An isoleucine on a loop of the target lay amid the binding site, with a threonine two residues before it and a helical surface alongside. The target was a glycosyl transferase family 28 C-terminal domain-containing protein from an unclassified Helicobacter, possibly a single domain of it, and its partner was a 63-residue minibinder.

Target sequence: MKIKIFCEAGKSQGLGHLIRCYRLKKLLLEISPDVTLYQRGDEISPLADHHCEWLENNKLKSLLAQTDVVIIDSYQATKKTYQKTIKLTEKLIVLDDSAMMTYPKNTIVLNGALGAEKLYDTNENYLLGIEYAIIDKKFFSTKIPKKQITDLLLTLGGTDPLGMTKKILEIIKELPFNLHIISRINFKKHPFKNKIKFYNNISSSQMAVLMKKCDVAISAGGGTLNELAMSQVPTLIIPIATNQNFQAKQWEEKGAMRITDLESLYKDLETIKSLKIRQEMILKYSNIPFGKSLFKKLKTIIPKCECI

Starting binder: DDDNEIIVDEDASHEERLEQLLRQFSEYIKKAVDEGDDDLVKFLIKILESKLKNILDDIEDSQ

In silico complex, binder last:
């Protein structure tokens, strides 16, 4: 059984999609010994097996020859890309975050976001919702929340297109917390009073350690929310893209996280100082079945290896 | 100050995970009881219940 995963990584889009595809490759290696990860883009990573312009028509056609299962994680792949791919392979799985595209018949969509099942009308063979999240077990933590917050994590994902990290820092810099800031932006010209650490290009293992250290987080509404919840970190969400609003709302309606903005941030930070509120959020996290159905379902979708 | 962490090896066997969980939660629950912190005792019991359910689900899935 030959499985090929195609993704992107770039200086503008970051490493998040490549990392989730690498996690998926490790999971699929338990089903088939032949799993290959291809990346395109200008952020070359050792996590990928091959670095090429796989989205180019002739290249893609060549790579799909004798391939049984194809997985695509790309915001730049088009409807034509998927139409051509489904004709050349037995199975097509697409990682989707937005539910904005109509996929060809017989495409399998994977969207592991909380509440993702509400975004799609057709659910036959789709893998939707938090039980299908692609997870990394190193983020699982069991914490007893401290009476007082000492460490705050700020992470808005791979890029910060609206300059939100700097704006948030101006609001929180006077708070009596150790601040841990995930950013590719150089802040050497902006000294701050609080104990502030900046982190650029940290590994998943380093991020897991950092999340376990932190008592609260301010995050965007992307896939990092799953990791924060697995790490039992009470979280304030600042959506930085329109496609993040639905996911953020699902977390807030569950009572597990709170949506905020620049105007409300200081007030919401005062609220989350409450130990009782942080305990209630952590109890909600503990009942979420992160990725529990994914492996079993993939075994059902992907036929038993015929190469034995 | 890492007295507030319960360490479970998620790659260990179900039996090892169960032992790690029960031993550490027993220690925290006893401390909370000795301090008379009823709210913390309730929180710890609710978290332990959730973690035990996860191990049970994993055992059933492996059968």
């Amino acid at each position: 059984m030959k499985i090929k995963i195609f993704c992107e990584a770039g200086k503008s889009q970051g490493l998040g999609h490549l990392i989730r595809c690498y996690r998926l490759k490790k999971l699929l290696l338990e089903i088939s010994p032949d799993v290959t990860l291809y990346q395109r883009g200008d952020e070359i990573s050792p996590l990928a097996d091959h670095h090429c312009e796989w989205l180019e028509n002739n290249k893609l056609k060549s790579l799909l020859a004798q391939t049984d299962v194809v997985i695509i994680d790309s915001y730049q792949a088009t409807k034509k890309t998927y139409q051509k791919t489904i004709k050349l392979t037995e199975k097509l799985i697409v990682l989707d975050d937005s539910a904005m595209m109509t996929y060809p018949k017989n495409t399998i969509v994977l969207n592991g976001a909380l509440g993702a099942e509400k975004l799609y009308d057709t659910n036959e063979n789709y893998l939707l919702g938090i039980e299908y999240a692609i997870i990394d077990k190193k983020f699982f933590s069991t914490k007893i929340p401290k009476k007082q917050i000492t460490d705050l994590l700020l992470t808005l994902g791979g890029t910060d297109p609206l300059g939100m990290t700097k704006k948030i820092l101006e609001i929180i810099k006077e708070l009596p917390f150790n601040l841990h800031i995930i950013s590719r932006i150089n802040f050497k010209k902006h000294p701050f009073k609080n104990k502030i650490k900046f982190y650029n290009n940290i590994s998943s293992s380093q991020m897991a350690v950092l999340m376990k250290k932190c008592d609260v987080a301010i995050s965007a509404g992307g896939g990092t929310l799953n990791e924060l919840a697995m790490s039992q970190v009470p979280t304030l969400i600042i959506p930085i893209a329109t496609n993040q609003n639905f996911q953020a709302k699902q977390w807030e309606e569950k009572g597990a996280m709170r949506i905020t903005d620049l105007e409300s941030l200081y007030k919401d930070l005062e609220t989350i100082k409450s130990l009782k509120i942080r305990q209630e959020m952590i109890l909600k996290y503990s009942n979420i079945p992160f990725g529990k159905s994914l492996f079993k379902k993939l075994k059902t979708i992907i036929p038993k290896c015929e190469c034995i | 100050d890492d007295d507030n962490e319960i360490i479970v090896d998620e790659d260990a066997s179900h039996e090892e995970r169960l032992e790690q969980l029960l031993r550490q939660f027993s220690e925290y629950i006893k401390k909370a009881v000795d301090e008379g912190d009823d709210d913390l005792v309730k929180f710890l019991i609710k978290i332990l219940e959730s973690k035990l359910k996860n191990i049970l689900d994993d055992i059933e899935d492996s059968q």

Every structure and binding outcome described here was computed, not measured.

At the start, binder Asn4 and Ile6, in the N-terminal loop, formed backbone hydrogen bonds with those two target residues, Ile144 and Thr142. The binder's first helix met the same pair through Tyr28 and Phe25. Its second helix ran along the target from Gln279 to Lys292. Each variant was compared with the parent sequence, meaning the best design up to that point.

The first variant changed binder aspartate 1 to tyrosine and phenylalanine 43 to glutamate, and predicted affinity was much lower. Asp1 had only grazed target Lys146, whereas Phe43 had rested against target Pro145, Gln279, Ile282 and Leu283. No reliable binding pose emerged. A charge in that largely nonpolar patch was the likelier cause, though this pair could not establish it.

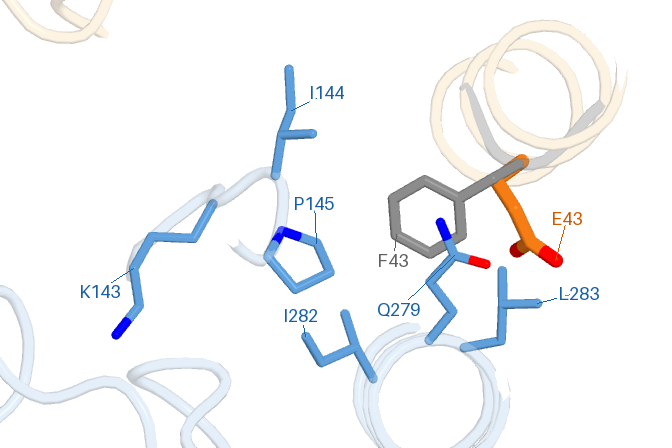
Phenylalanine 43 (gray) to glutamate (orange), overlaid on the parent pose, with target residues including Pro145, Ile282 and Leu283 in blue. Dashes in these pictures mark polar contacts in a single prediction; a bond that most other predictions lack is treated as absent in the text.

Changing phenylalanine 43 to threonine also lowered predicted affinity sharply. Of the ring's four target partners, threonine reached only Gln279, and binder Lys51 lost its hydrogen bond to target Thr142. Even uncharged, a small side chain apparently could not cover the patch.

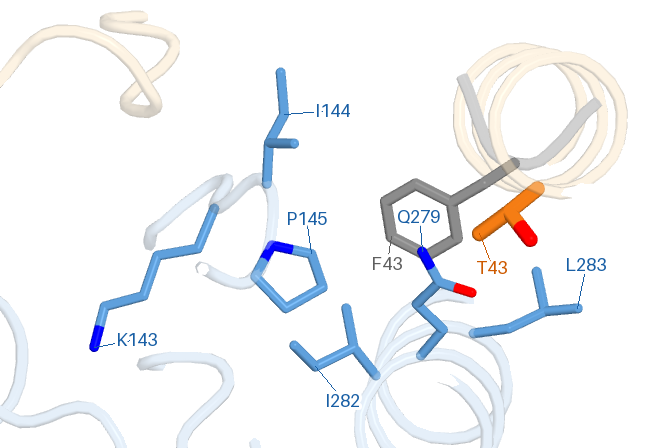
Phenylalanine 43 to threonine, beside target Pro145, Gln279, Ile282 and Leu283.

With aspartate 1 to leucine and lysine 51 to isoleucine, predicted affinity was lower. Leu1 found no lasting partner. On the second helix, Ile51 merely brushed target Thr142, having no amine to keep lysine's hydrogen bond. That loss may have mattered, but the substitutions were not separated.

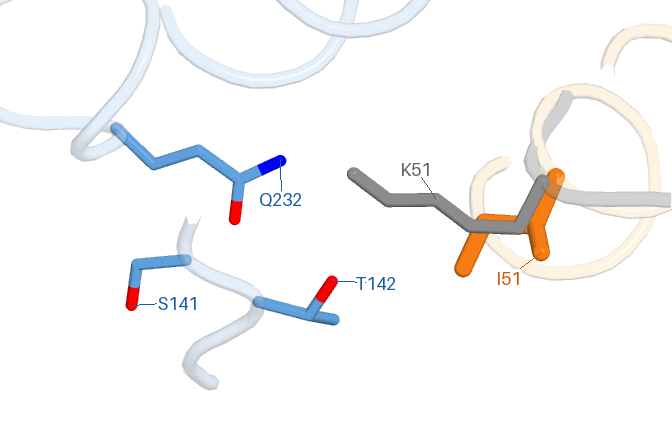
Lysine 51 to isoleucine, near target Ser141, Thr142 and Gln232.

Asparagine 4 to phenylalanine, together with tyrosine 28 to tryptophan, gave much lower predicted affinity. Phe4 still touched target Ile144 but lost both hydrogen bonds to it, while Trp28 added target Thr142 to its Ile144 contact. The bulk of either ring may have disturbed the pairing of the loops.

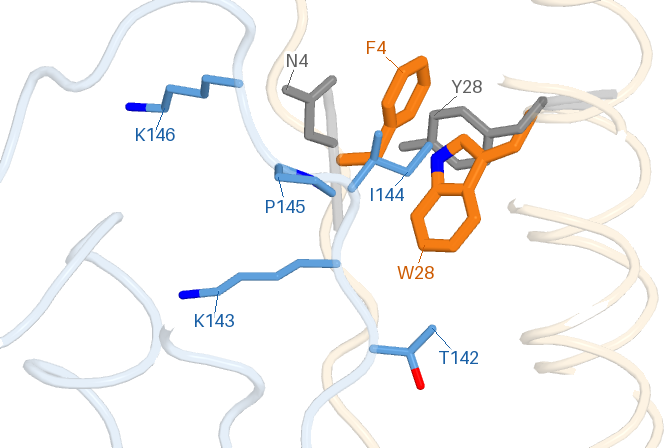
Asparagine 4 to phenylalanine and tyrosine 28 to tryptophan, along target Thr142 to Lys146.

Predicted affinity was far lower for phenylalanine 25 to tyrosine. The ring still lay against target Thr142, and binder Asp2 even gained a salt bridge to target Lys146, so the contacts did not explain the drop. Burial of the added hydroxyl was one possibility.

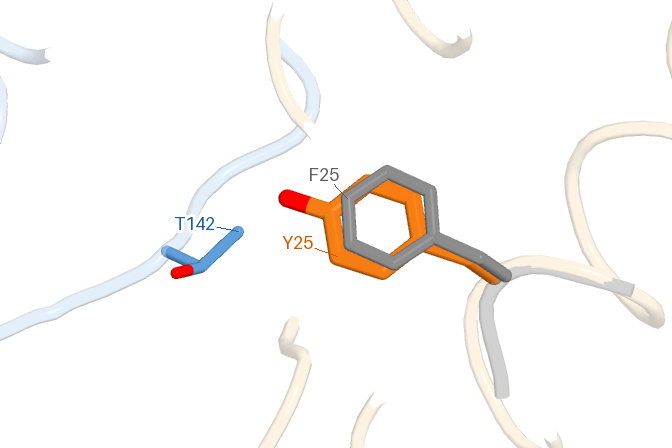
Phenylalanine 25 to tyrosine, next to target Thr142.

Serine 50 to alanine, on the second helix, gave higher predicted affinity and entered the parent sequence. Alanine stayed against target Ser286 while giving up hydrogen bonds to that residue's backbone and to target Asn287. The contacts offered no clear reason for the gain. Polar groups must shed water to bind, and serine's bonds perhaps did not repay that cost.

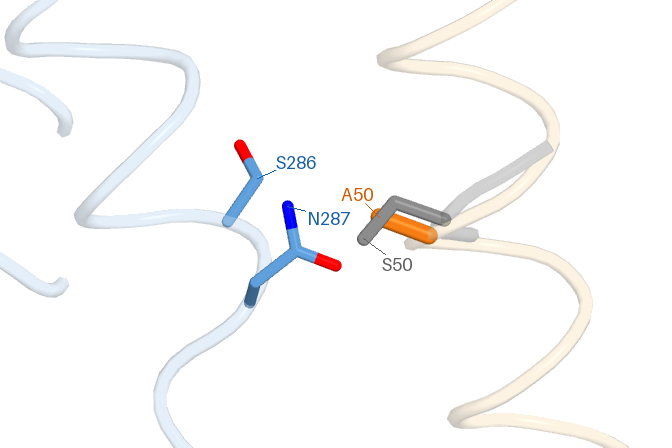
Serine 50 to alanine, with target Ser286 and Asn287.

Changing isoleucine 6 to arginine lowered predicted affinity. Arginine held no stable contact, the backbone bonds to target Thr142 and Ile144 both disappeared, and the binder shifted. Isoleucine's branched, nonpolar side chain had probably helped keep the loops aligned.

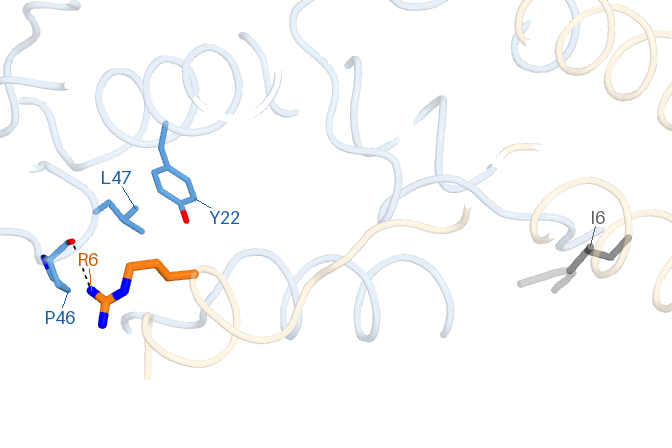
Isoleucine 6 to arginine, with the parent binder overlaid on the new pose near target Tyr22, Pro46 and Leu47.

The variant carrying phenylalanine 25 to lysine had much lower predicted affinity. It could not be placed on the target with confidence. Taken with the tyrosine result, this suggested that the space beside target Thr142 suited a wholly nonpolar side chain.

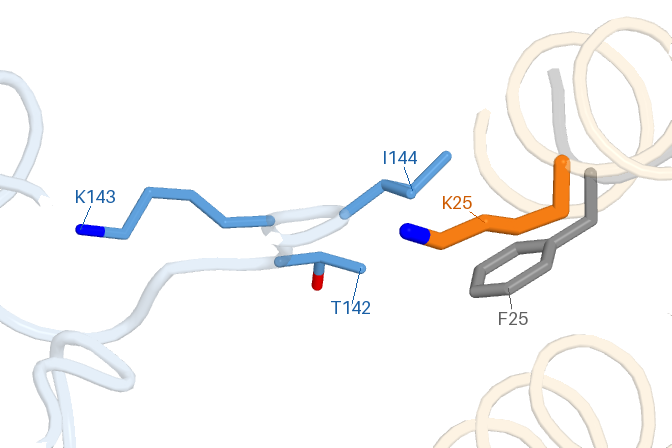
Phenylalanine 25 to lysine, overlaid on the parent pose by target Thr142, Lys143 and Ile144.

Aspartate 58 to glutamate left predicted affinity about the same and was not kept. This position, late in the second helix, lost its salt bridge to target Lys292, but binder Asp57 formed one instead, plausibly compensating.

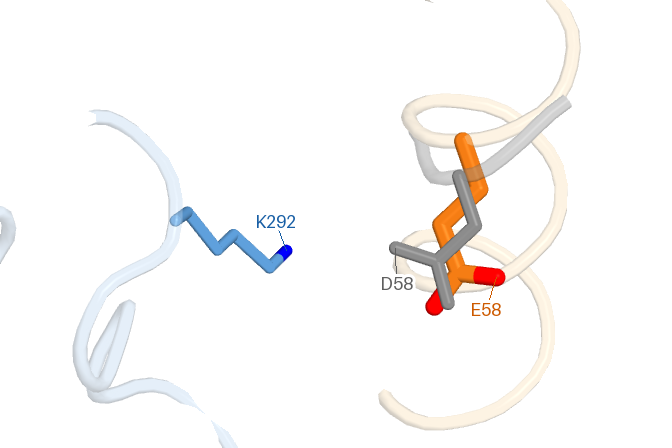
Aspartate 58 to glutamate, with target Lys292.

Combining asparagine 4 to glycine with alanine 50 to leucine produced lower predicted affinity. Glycine kept the backbone bond to target Ile144 but lost the packing, while leucine touched target Asn287 as well as Ser286. Either a more flexible loop or crowding at the helix could have been responsible.

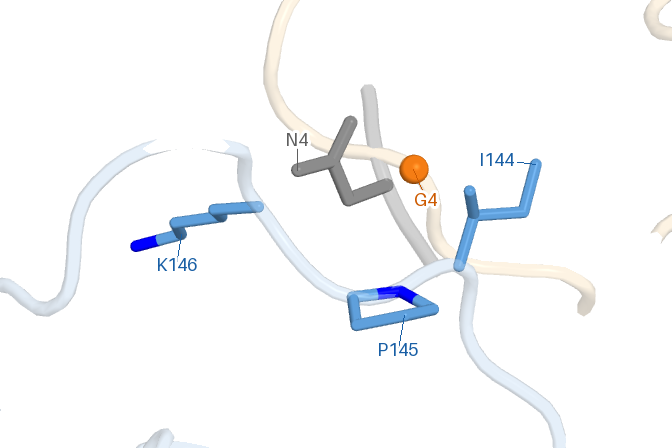
Asparagine 4 to glycine, beside target Ile144, Pro145 and Lys146.

For aspartate 58 to tyrosine, predicted affinity was lower. The ring only skimmed target Lys137, and binder Asp57 again took over the bridge to target Lys292. Since glutamate had caused the same handover without penalty, a negative charge near these lysines may have helped even without direct contact.

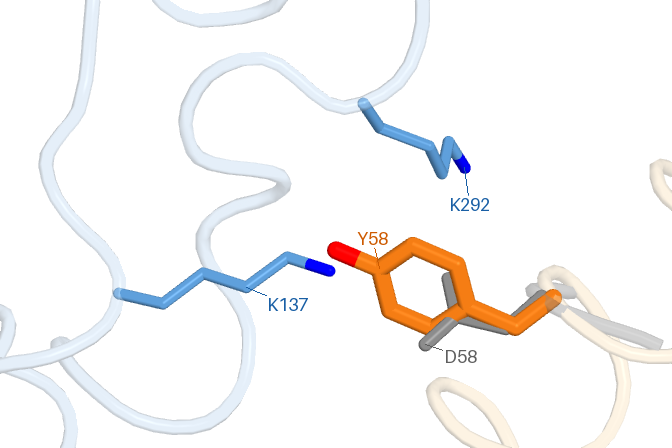
Aspartate 58 to tyrosine, with target Lys137 and Lys292.

Phenylalanine 43 to glutamate, now on its own, made predicted affinity much lower. Without the ring against target Pro145, Gln279 and Ile282, the complex had no dependable arrangement. This substitution was therefore damaging by itself, presumably because a carboxylate is costly to bury.

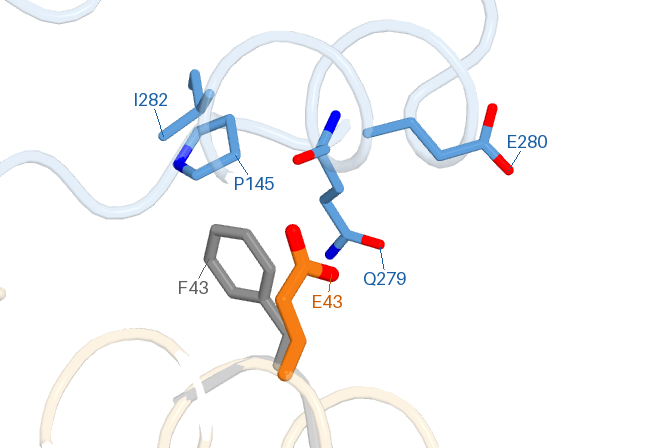
Phenylalanine 43 to glutamate, overlaid on the parent pose near target Pro145, Gln279, Glu280 and Ile282.

Predicted affinity was higher with isoleucine 47 to histidine, which joined Ala50 in the parent sequence. From the second helix, isoleucine had touched target Ile282 and Leu283. Histidine kept Leu283, reached Thr142, and hydrogen-bonded to the target's Gln232, Ser286 and Lys143 backbone. Its ring, able to donate and accept hydrogen bonds, seemed to satisfy polar groups that isoleucine could not.

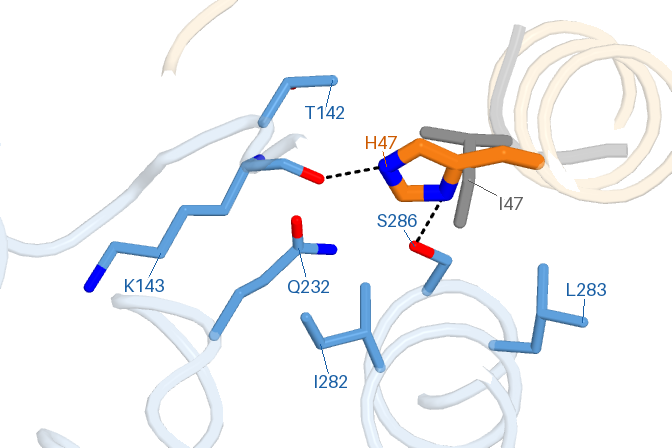
Isoleucine 47 to histidine, among target Thr142, Lys143, Gln232, Leu283 and Ser286.

Isoleucine 6 to glutamine brought far lower predicted affinity. Ile6 had lain against target Thr142 and Ile144, and without it no convincing pose was found. As with arginine, a flexible polar side chain appeared unable to support the backbone pairing.

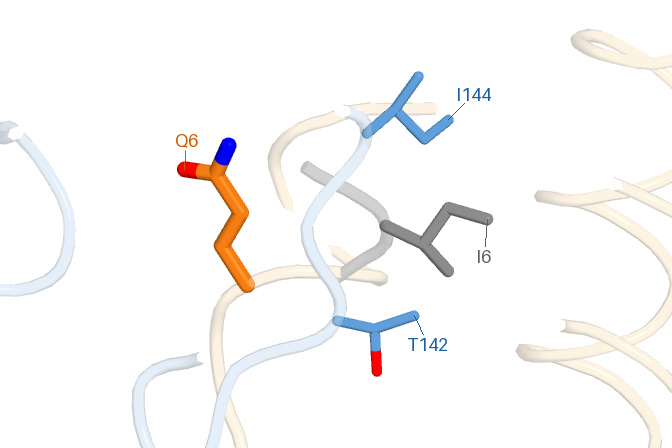
Isoleucine 6 to glutamine, overlaid on the parent pose beside target Thr142 and Ile144.

After asparagine 4 to proline, predicted affinity was essentially unchanged, and the parent sequence retained asparagine. Proline, which lacks a backbone NH, lost the hydrogen bond to target Ile144 and leaned on that residue instead of target Lys146. Its rigidity and nonpolar surface may have offset the loss.

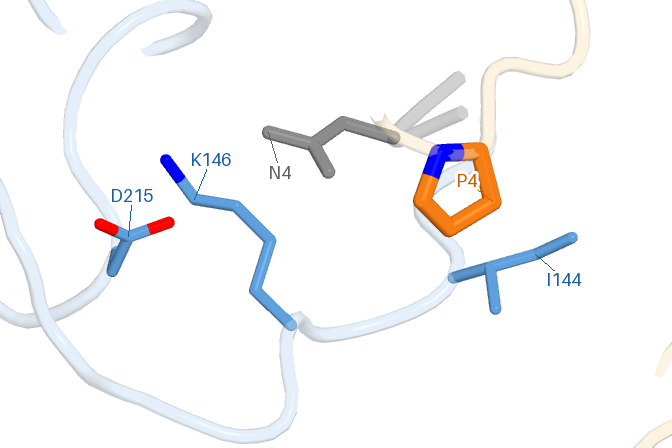
Asparagine 4 to proline, near target Ile144, Lys146 and Asp215.

Glutamate 10 to tyrosine plus asparagine 54 to histidine gave higher predicted affinity, and both were carried forward. In the binder loop, Glu10 had touched target Lys137 and Phe140; Tyr10 lay against Phe140 and Ser141 and hydrogen-bonded to Thr142. On the second helix, His54 preserved the bonds to target Ser286 and Lys292 while its packing moved from Lys292 to Pro289. Binder Asp61 also gained a salt bridge to target Lys296. Either ring may have improved the fit, as neither was tested alone.

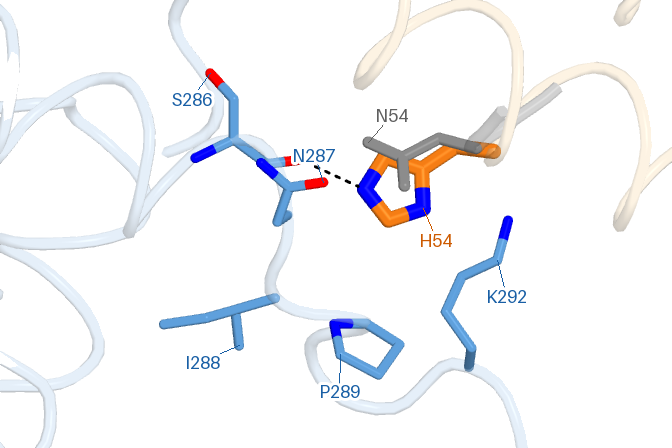
Asparagine 54 to histidine, with target Ser286, Pro289 and Lys292.

Changing phenylalanine 43 to arginine left predicted affinity much lower. In the parent sequence, the ring had contacted target Ile144, Pro145, Gln279, Ile282 and Leu283; with arginine, the binder's placement became uncertain. The patch seemed no more receptive to positive charge than to negative.

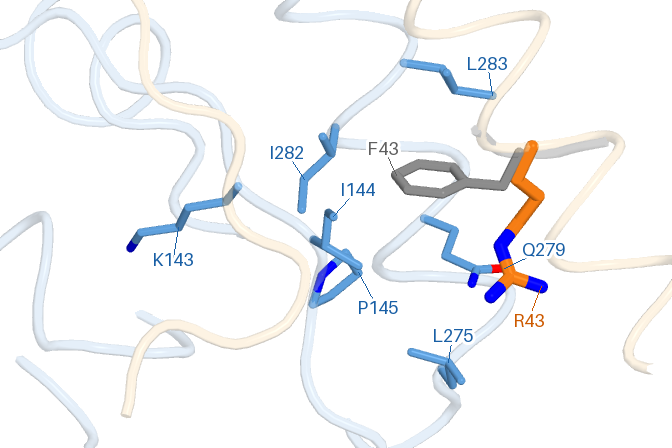
Phenylalanine 43 to arginine, overlaid on the parent pose among target Ile144, Pro145, Ile282 and Leu283.

The best design thus carried glutamate 10 to tyrosine, isoleucine 47 to histidine, serine 50 to alanine and asparagine 54 to histidine. Its predicted affinity was much higher than the starting binder's, and its interface was modelled with confidence.

Final sequence: DDDNEIIVDYDASHEERLEQLLRQFSEYIKKAVDEGDDDLVKFLIKHLEAKLKHILDDIEDSQ

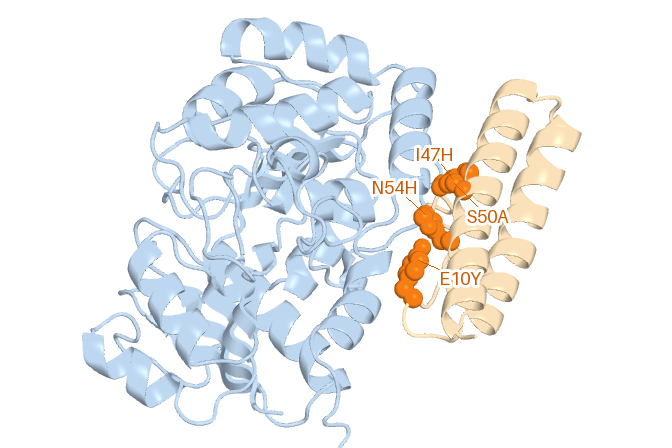
The whole final complex, with the target pale blue, the binder pale orange and the substituted side chains as orange spheres.

Against this target, the predictions favored three nonpolar binder anchors: Phe43 on the patch around target Pro145 and Ile282, Phe25 beside target Thr142, and Ile6 where the loop backbones paired. Every more polar or charged replacement tried at these positions lowered predicted affinity, even one adding only a hydroxyl.

Around the anchors, the predictions favored a hydrogen-bonding histidine at binder position 47, a small alanine at 50, Tyr10 and His54 as a pair, and an acidic residue at 58 near target Lys292. Position 4 accepted asparagine or proline. Less certainly, since the evidence came from paired substitutions, they argued against glycine or phenylalanine at 4, more bulk at 28 or 50, and removing Lys51.